# Antibody edits against ribosomal protein bS18

The target is small ribosomal subunit protein bS18 from the Microgenomates group.

Target sequence: MEEVKTRSKKFCHFCKTRTEPRYFDMQSLRRHLSDRGRIVPKMRTGTCAKHQRIVGREIKRARHLAILPFTIRI

Starting antibody Fv, numbered sequentially along each chain: VH: QVQLQQSAAELARPGASVKMSCKASGYTFTKYLMHWIKQRPGQGLEWIGYIIALVGYAEYNQKFRDKTTLTADKSSSTAYMQLSSLTSEDSAVYYCARNLPGIWSFAYWGQGTLVTVSA VL: QAVVTQESALTTSPGETVTLTCRSSTGAVTEGDSANWVQEKPDHLFTGLIGGTSKRIPGVPARFSGSLIGDKAALTITGAQTEDEAIYFCALQYFSTSVFGGGTKLTVL

Predicted structure:
């Protein structure tokens, strides 16, 4: 079956690589954080809903362990 | 009663490696980070990195990534730092420090380990 | 890359209020930068004072307080005492890393 191109299709990195977000993996988590430490929406990264929820949980755990600062909301 | 007891001073030659320890007591070792900090004579403080005692994962200041290795032994509640390929720039006092619960901080400090690198 | 800047030295007198500041090269200091204050006394005696901008570490005298003032983190000593003569370092958090300032030598005369 030929692949049909779409205008904004992105594949979830975690699904594609068969990996999971982890609170101690700073390089992986950094892609999901803005310069001010806010969680980037899934539409911007292409992360699926399942893995976006895991990313959120793991970032919260990293903040709880005091590895990452809490985000500041305006 | 948080106590961080660091190992004795080290005298080493250029090119050698040293490994120092920071033994923790008075708290649950695996619930916190252990930070490491360098102080050269007449210089300020440099943050080296931390280790997550529970999983043995370390994060480093980029400057020290190729110089240092952080490890932890949960059974002895001891964090370790190894310095490799020693030069005179590595002569310093090295400290371990623990955070407050849930807060990025340098709350409780060890007494320091002096490393002297001389030819 | 990021530089944390403190006053080199300050002089105060017993009973006076003195404020030390901590500035980031990347912009205004916020709560998310987790400002820390650490005291160094002779000989290499380090004591944590403040973490998370304003959280006093257990056992630290109440005369030490941390805050944000303008674009900087601040350590205020209300009613300085002669034993407060020391070097004071601040540190700021940048993502999962940290940078210390150069330290402020506080003289109490």
């Amino acid at each position: 079956m030929e692949e049909v191109k779409t205008r904004s299709k992105k594949f979830c990195h975690f699904c594609k690589t068969r990996t999971e977000p982890r609170y101690f993996d700073m390089q992986s988590l950094r892609r999901h954080l803005s310069d001010r430490g806010r969680i980037v929406p899934k539409m911007r990264t292409g992360t699926c809903a399942k893995h976006q929820r895991i990313v959120g949980r793991e970032i919260k755990r990293a903040r709880h362990l005091a590895i990452l600062p809490f985000t500041i909301r305006i | 009663q948080v106590q961080l007891q660091q190992s004795a001073a080290e005298l080493a030659r250029p090119g050698a490696s040293v490994k120092m320890s920071c033994k923790a007591s008075g708290y649950t070792f695996t619930k916190y980070l252990m930070h490491w900090i360098k102080q050269r004579p007449g210089q300020g403080l440099e943050w080296i990195g931390y280790i997550i005692a529970l999983v043995g994962y370390a994060e480093y200041n980029q400057k020290f990534r190729d110089k240092t290795t952080l490890t932890a032994d949960k059974s002895s509640s001891t964090a370790y730092m190894q310095l490799s390929s020693l030069t005179s720039e590595d002569s310093a006092v090295y400290y371990c420090a623990r955070n407050l619960p849930g807060i990025w901080s340098f709350a409780y400090w060890g007494q320091g380990t002096l490393v002297t690198v001389s030819a | 890359q990021a530089v944390v800047t403190q006053e080199s030295a300050l002089t105060t007198s017993p009973g006076e209020t003195v404020t030390l500041t901590c500035r980031s090269s990347t912009g205004a200091v916020t709560e998310g930068d987790s400002a820390n204050w650490v005291q160094e006394k002779p000989d290499h005696l380090f004591t944590g004072l403040i973490g998370g901008t304003s959280k006093r570490i257990p056992g630290v005298p109440a005369r030490f307080s941390g805050s944000l003032i303008g674009d900087k983190a601040a350590l205020t000593i209300t009613g300085a005492q002669t034993e407060d003569e020391a070097i004071y370092f601040c540190a700021l958090q940048y993502f999962s890393t940290s940078v210390f300032g150069g330290g402020t030598k506080l003289t109490v005369l």

All structures and binding outcomes here are computed predictions, and none has been measured.

## Heavy-chain L33F and I52V

Do these edits make the starting design stickier to the target? No, it is predicted to be less sticky. In CDR-H1, F33 lies against target I67, as leucine did. In CDR-H2, the shorter V52 keeps I67 but loses target F24, and light-chain Q93 loses its hydrogen bond to the I67 backbone. Both losses may matter, though neither edit is isolated.

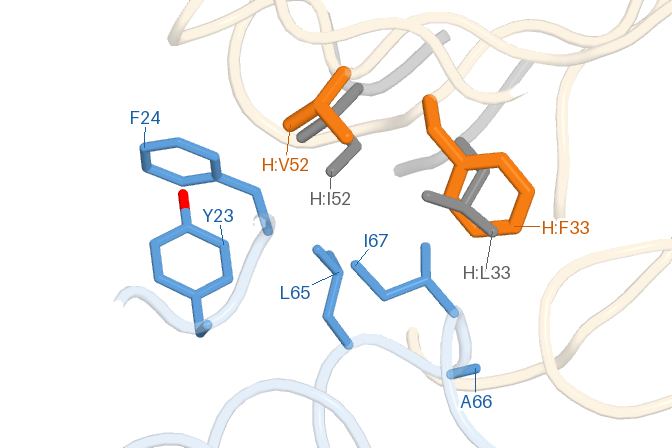
Heavy-chain L33F and I52V near target F24 and I67, with old side chains gray, new ones orange and target residues blue. Throughout, dashed lines are the polar contacts of just the one model drawn; only those that persist from model to model count as bonds in the text.

## Heavy-chain P101R

Does this CDR-H3 edit help the antibody bind? No, predicted binding stays about the same. Neither proline nor arginine makes a lasting target contact, so the added charge seems to find no partner. The starting design stays the best so far.

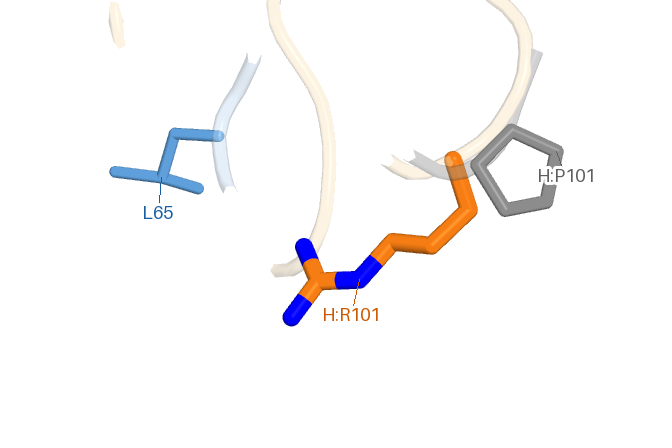
Heavy-chain P101R near target L65.

## Heavy-chain I52F and V55P, light-chain T97L

What is the verdict on these edits? Roughly neutral in the prediction, so they are dropped. F52 exchanges target F24 for Y23 while keeping I67, and P55 settles against F24, which valine only grazed. Light-chain position 97 stays out of contact. Heavy-chain Y57 gains target D25 and a hydrogen bond to the M26 backbone, but heavy-chain L33 and W104 leave I67. Gains and losses may cancel.

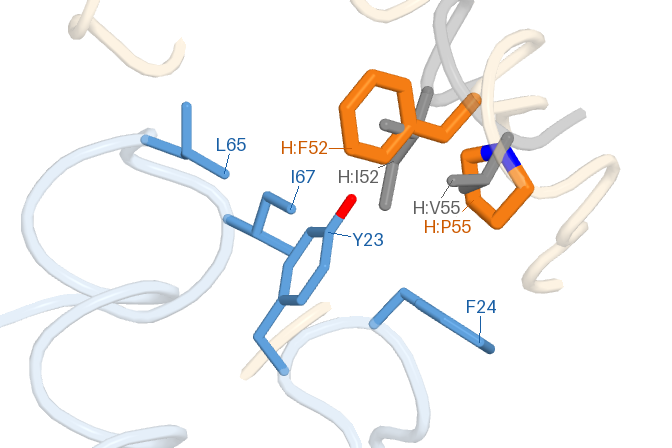
Heavy-chain I52F and V55P near target Y23, F24 and I67.

## Heavy-chain E59S

Does this CDR-H2 edit make a better binder? No, it is predicted to be little different, and E59 stays. Glutamate rests against target M26, whereas the shorter serine does not reach it. That contact appears dispensable.

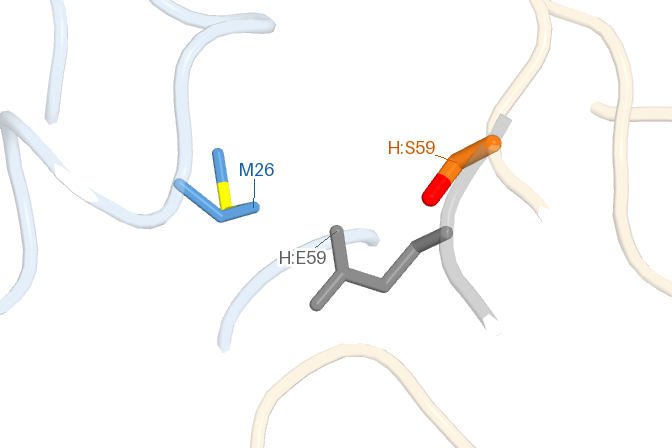
Heavy-chain E59S near target M26.

## Heavy-chain G102K, light-chain G32I

What do these edits mean for binding? Enhanced binding is predicted. Both glycines only skimmed the target. Now K102 in CDR-H3 lies against target H64, and I32 in CDR-L1 meets target R36 and P69. The new side chains probably fill empty space with nonpolar surface, which even lysine offers along its stem. Their separate shares are unknown, and both enter the best design so far.

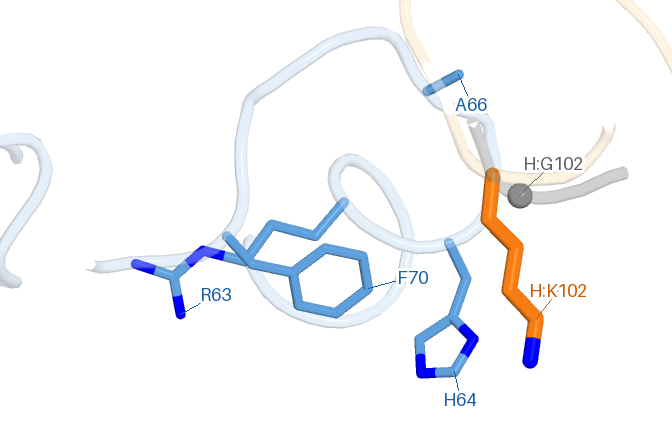
Heavy-chain G102K near target R63, H64, A66 and F70.

## Heavy-chain E59P, light-chain Q93N

Is the antibody stickier with this pair? No, it is predicted to be far less sticky than the best design so far. Asparagine is shorter than glutamine, and this CDR-L3 position loses its hydrogen bond to the target I67 backbone. P59 and light-chain S96 both come away from target M26. Since E59S was tolerated, the missing bond or proline's backbone constraint seems a likelier cause than losing glutamate.

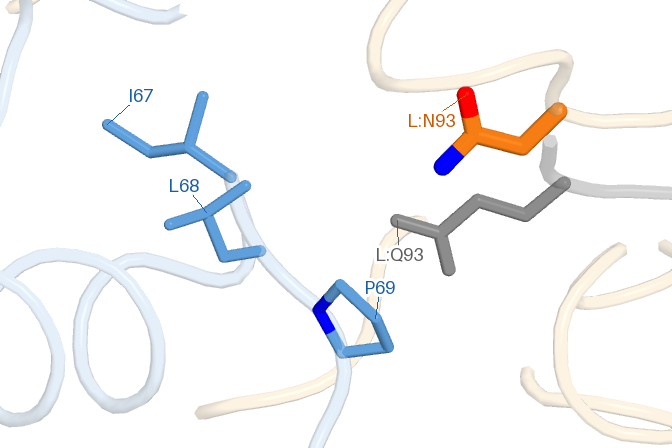
Light-chain Q93N near target I67, L68 and P69.

## Heavy-chain I103V and W104Y

Do these CDR-H3 edits improve binding? No, the design is predicted to bind worse. Position 103 only brushes target A66 either way. W104 covered target I67, but Y104 sits against A66 instead. Heavy-chain Y50 also loses I67, and heavy-chain E59 loses M26. Exposing hydrophobic I67 is a plausible cost, although the edits are not separated.

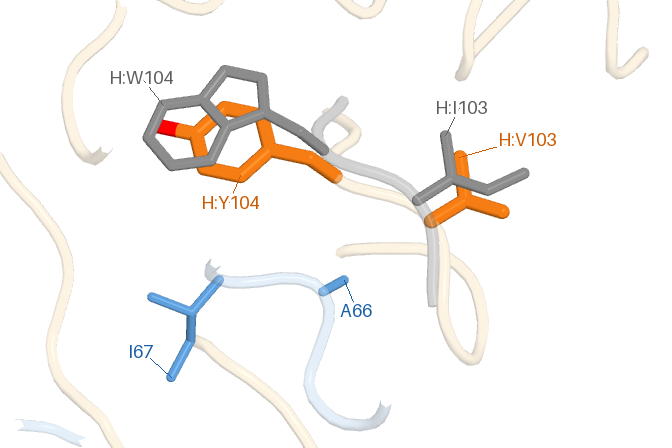
Heavy-chain W104Y and I103V near target A66 and I67.

## Heavy-chain P101R beside K102

What is the verdict on P101R in this background? Beneficial, by prediction, and it joins the best design so far. Neither residue holds a target contact, so contacts do not explain the gain. Perhaps removing proline lets the loop position K102 better. An edit that is neutral in one background can help in another.

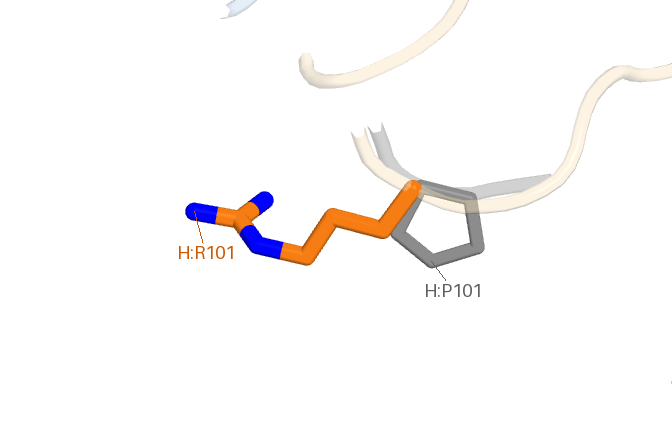
Heavy-chain P101R, with no target residue close enough to be drawn.

## Heavy-chain E59D, light-chain S34N and F95M

Do these edits make a better binder? No, a worse one is predicted. D59 trades target M26 for a salt bridge with R30, while position 34 still only grazes target P69. F95 spanned target M26, R30, L33 and L68, whereas M95 meets L33 and G37. Light-chain I32 gains target T71, Q93 gains P69, and S96 hydrogen-bonds to R30. These additions may not repay the loss of a broad aromatic ring.

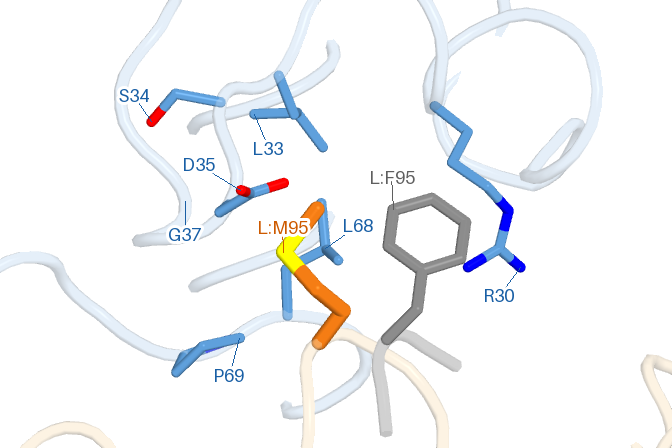
Light-chain F95M near target R30, L33, G37 and L68.

## Light-chain E31P, Q93Y and S96G

How do these edits affect binding? The prediction is enhanced binding, and all three enter the best design so far. Y93 keeps the hydrogen bond to the target I67 backbone and adds packing against I67 and P69. P31 touches target I72, as glutamate did, while G96 loosens the contact with M26. Heavy-chain R101 now meets target H64, heavy-chain K102 forms a backbone-to-backbone hydrogen bond with it, and light-chain I32 reaches I72. Tyrosine's dual role is an appealing explanation, but the credit belongs to the set.

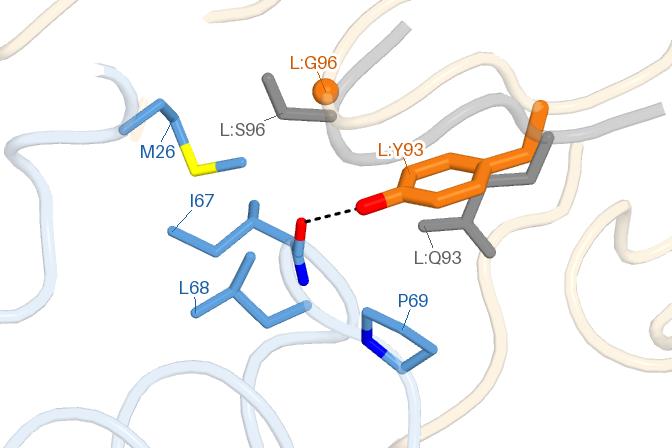
Light-chain Q93Y and S96G near target M26, I67, L68 and P69.

## Heavy-chain Y50T and Y57Q, light-chain P31V

Do these edits make the antibody stickier? No, it is predicted to be much less sticky. T50 loses target I67, and Q57 only skims F24, where tyrosine packed. V31 preserves the contact with target I72. Heavy-chain I52 leaves target Y23 and F24, and R101 leaves H64, though heavy-chain L33 gains A66. Removing the CDR-H2 rings probably weakens the hold on this hydrophobic surface.

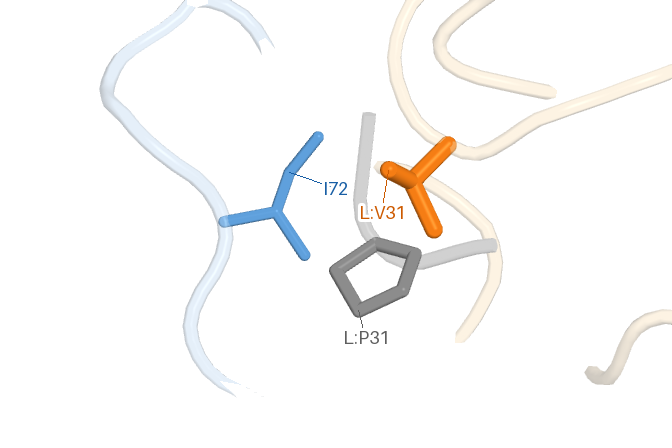
Light-chain P31V near target I72.

## Light-chain Y93A

Does this edit help the antibody bind? No, predicted binding is worse. Alanine supplies neither the hydrogen bond to target I67 nor the packing against I67 and P69. This lone edit shows that the tyrosine side chain contributes in the model, without separating its two roles.

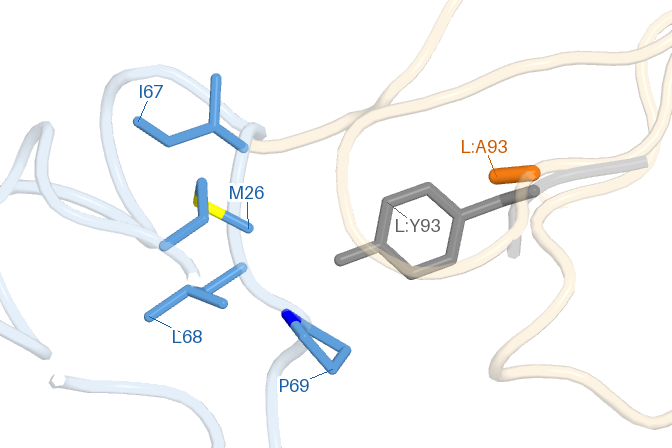
Light-chain Y93A near target I67, L68 and P69.

## Heavy-chain Y32L and Y57D, light-chain G96F

What is the verdict on this combination? Strongly detrimental in the prediction. L32 loses a faint contact with target L65. D57 still touches target F24, but sets a charge against a nonpolar ring. F96 gains packing on target M26 and L68, yet heavy-chain I52 loses Y23 and F24, and R101 loses H64. The charge or the added bulk may unsettle the fit, and no single edit can be blamed.

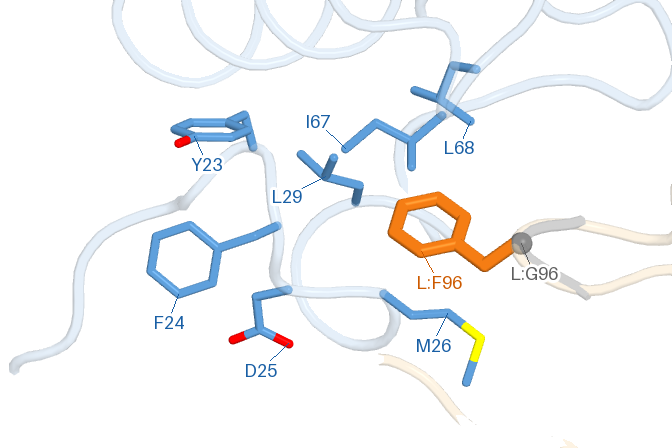
Light-chain G96F near target M26, I67 and L68.

## Heavy-chain N99F

Does this CDR-H3 edit make a better binder? No, a far worse one is predicted. Asparagine brushed target L65 and A66, while phenylalanine brushes only A66, and the antibody shifts on the target. Heavy-chain R101 and W104 gain A66, and W104 also gains L68. However, heavy-chain I52 loses Y23 and F24, and K102 loses its backbone bond to H64. The ring may be too bulky for the base of this loop.

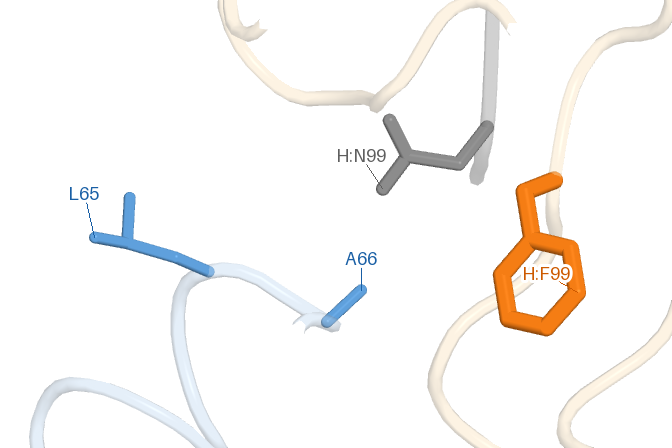
Heavy-chain N99F near target L65 and A66.

## Heavy-chain Y57W

What does this edit mean for binding? Predicted binding is essentially unaltered, so Y57 stays. Tryptophan keeps target F24, hydrogen-bonds to its backbone and reaches D25. Heavy-chain L33 and I52 gain target L65, and V55 gains F24, but I52 loses Y23. Either aromatic side chain seems adequate here.

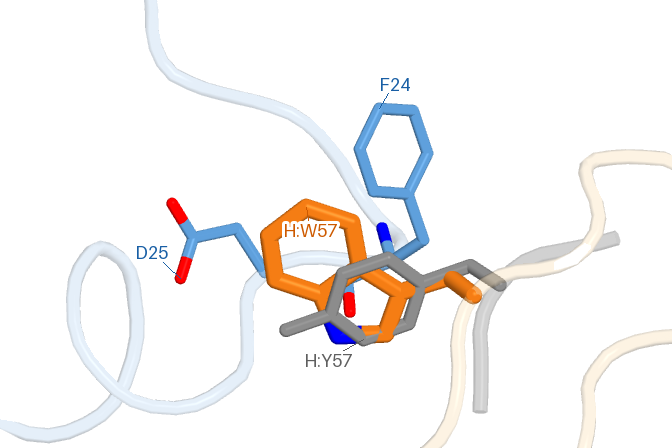
Heavy-chain Y57W near target F24 and D25.

## The resulting design

The best design overall carries heavy-chain P101R and G102K with light-chain E31P, G32I, Q93Y and S96G. It is predicted to bind far better than the start, with moderate confidence in the modelled interface.

Final sequence: VH: QVQLQQSAAELARPGASVKMSCKASGYTFTKYLMHWIKQRPGQGLEWIGYIIALVGYAEYNQKFRDKTTLTADKSSSTAYMQLSSLTSEDSAVYYCARNLRKIWSFAYWGQGTLVTVSA VL: QAVVTQESALTTSPGETVTLTCRSSTGAVTPIDSANWVQEKPDHLFTGLIGGTSKRIPGVPARFSGSLIGDKAALTITGAQTEDEAIYFCALYYFGTSVFGGGTKLTVL

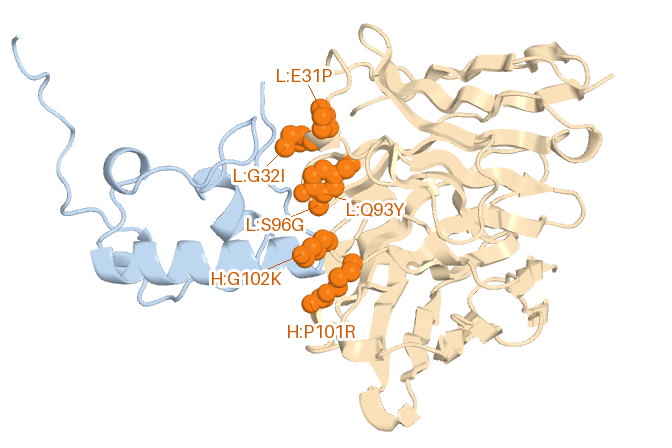
The final complex, with the target pale blue, the antibody pale orange and side chains that differ from the start as orange spheres.

## What this target wants from a binder

The predictions favor hydrophobic cover around target I67, supplied by heavy-chain L33, Y50 and W104. They also favor light-chain Y93, which packs there while hydrogen-bonding to the backbone. Target Y23 and F24 suit heavy-chain I52 and an aromatic residue at heavy-chain 57.

At target H64, the favored design uses long side chains, heavy-chain R101 and K102, which both pack and bond to its backbone. Nonpolar light-chain P31 and I32 cover target I72, with I32 also reaching R36 and P69. Light-chain F95 rests against target R30.

The predictions disfavor bulk at heavy-chain 99 and a short side chain at light-chain 93. Less certainly, because the edits came in groups, they disfavor giving up the rings at heavy-chain 50, 57 and light-chain 95, or shrinking heavy-chain W104. New contacts alone do not guarantee a predicted gain, especially when established ones are lost.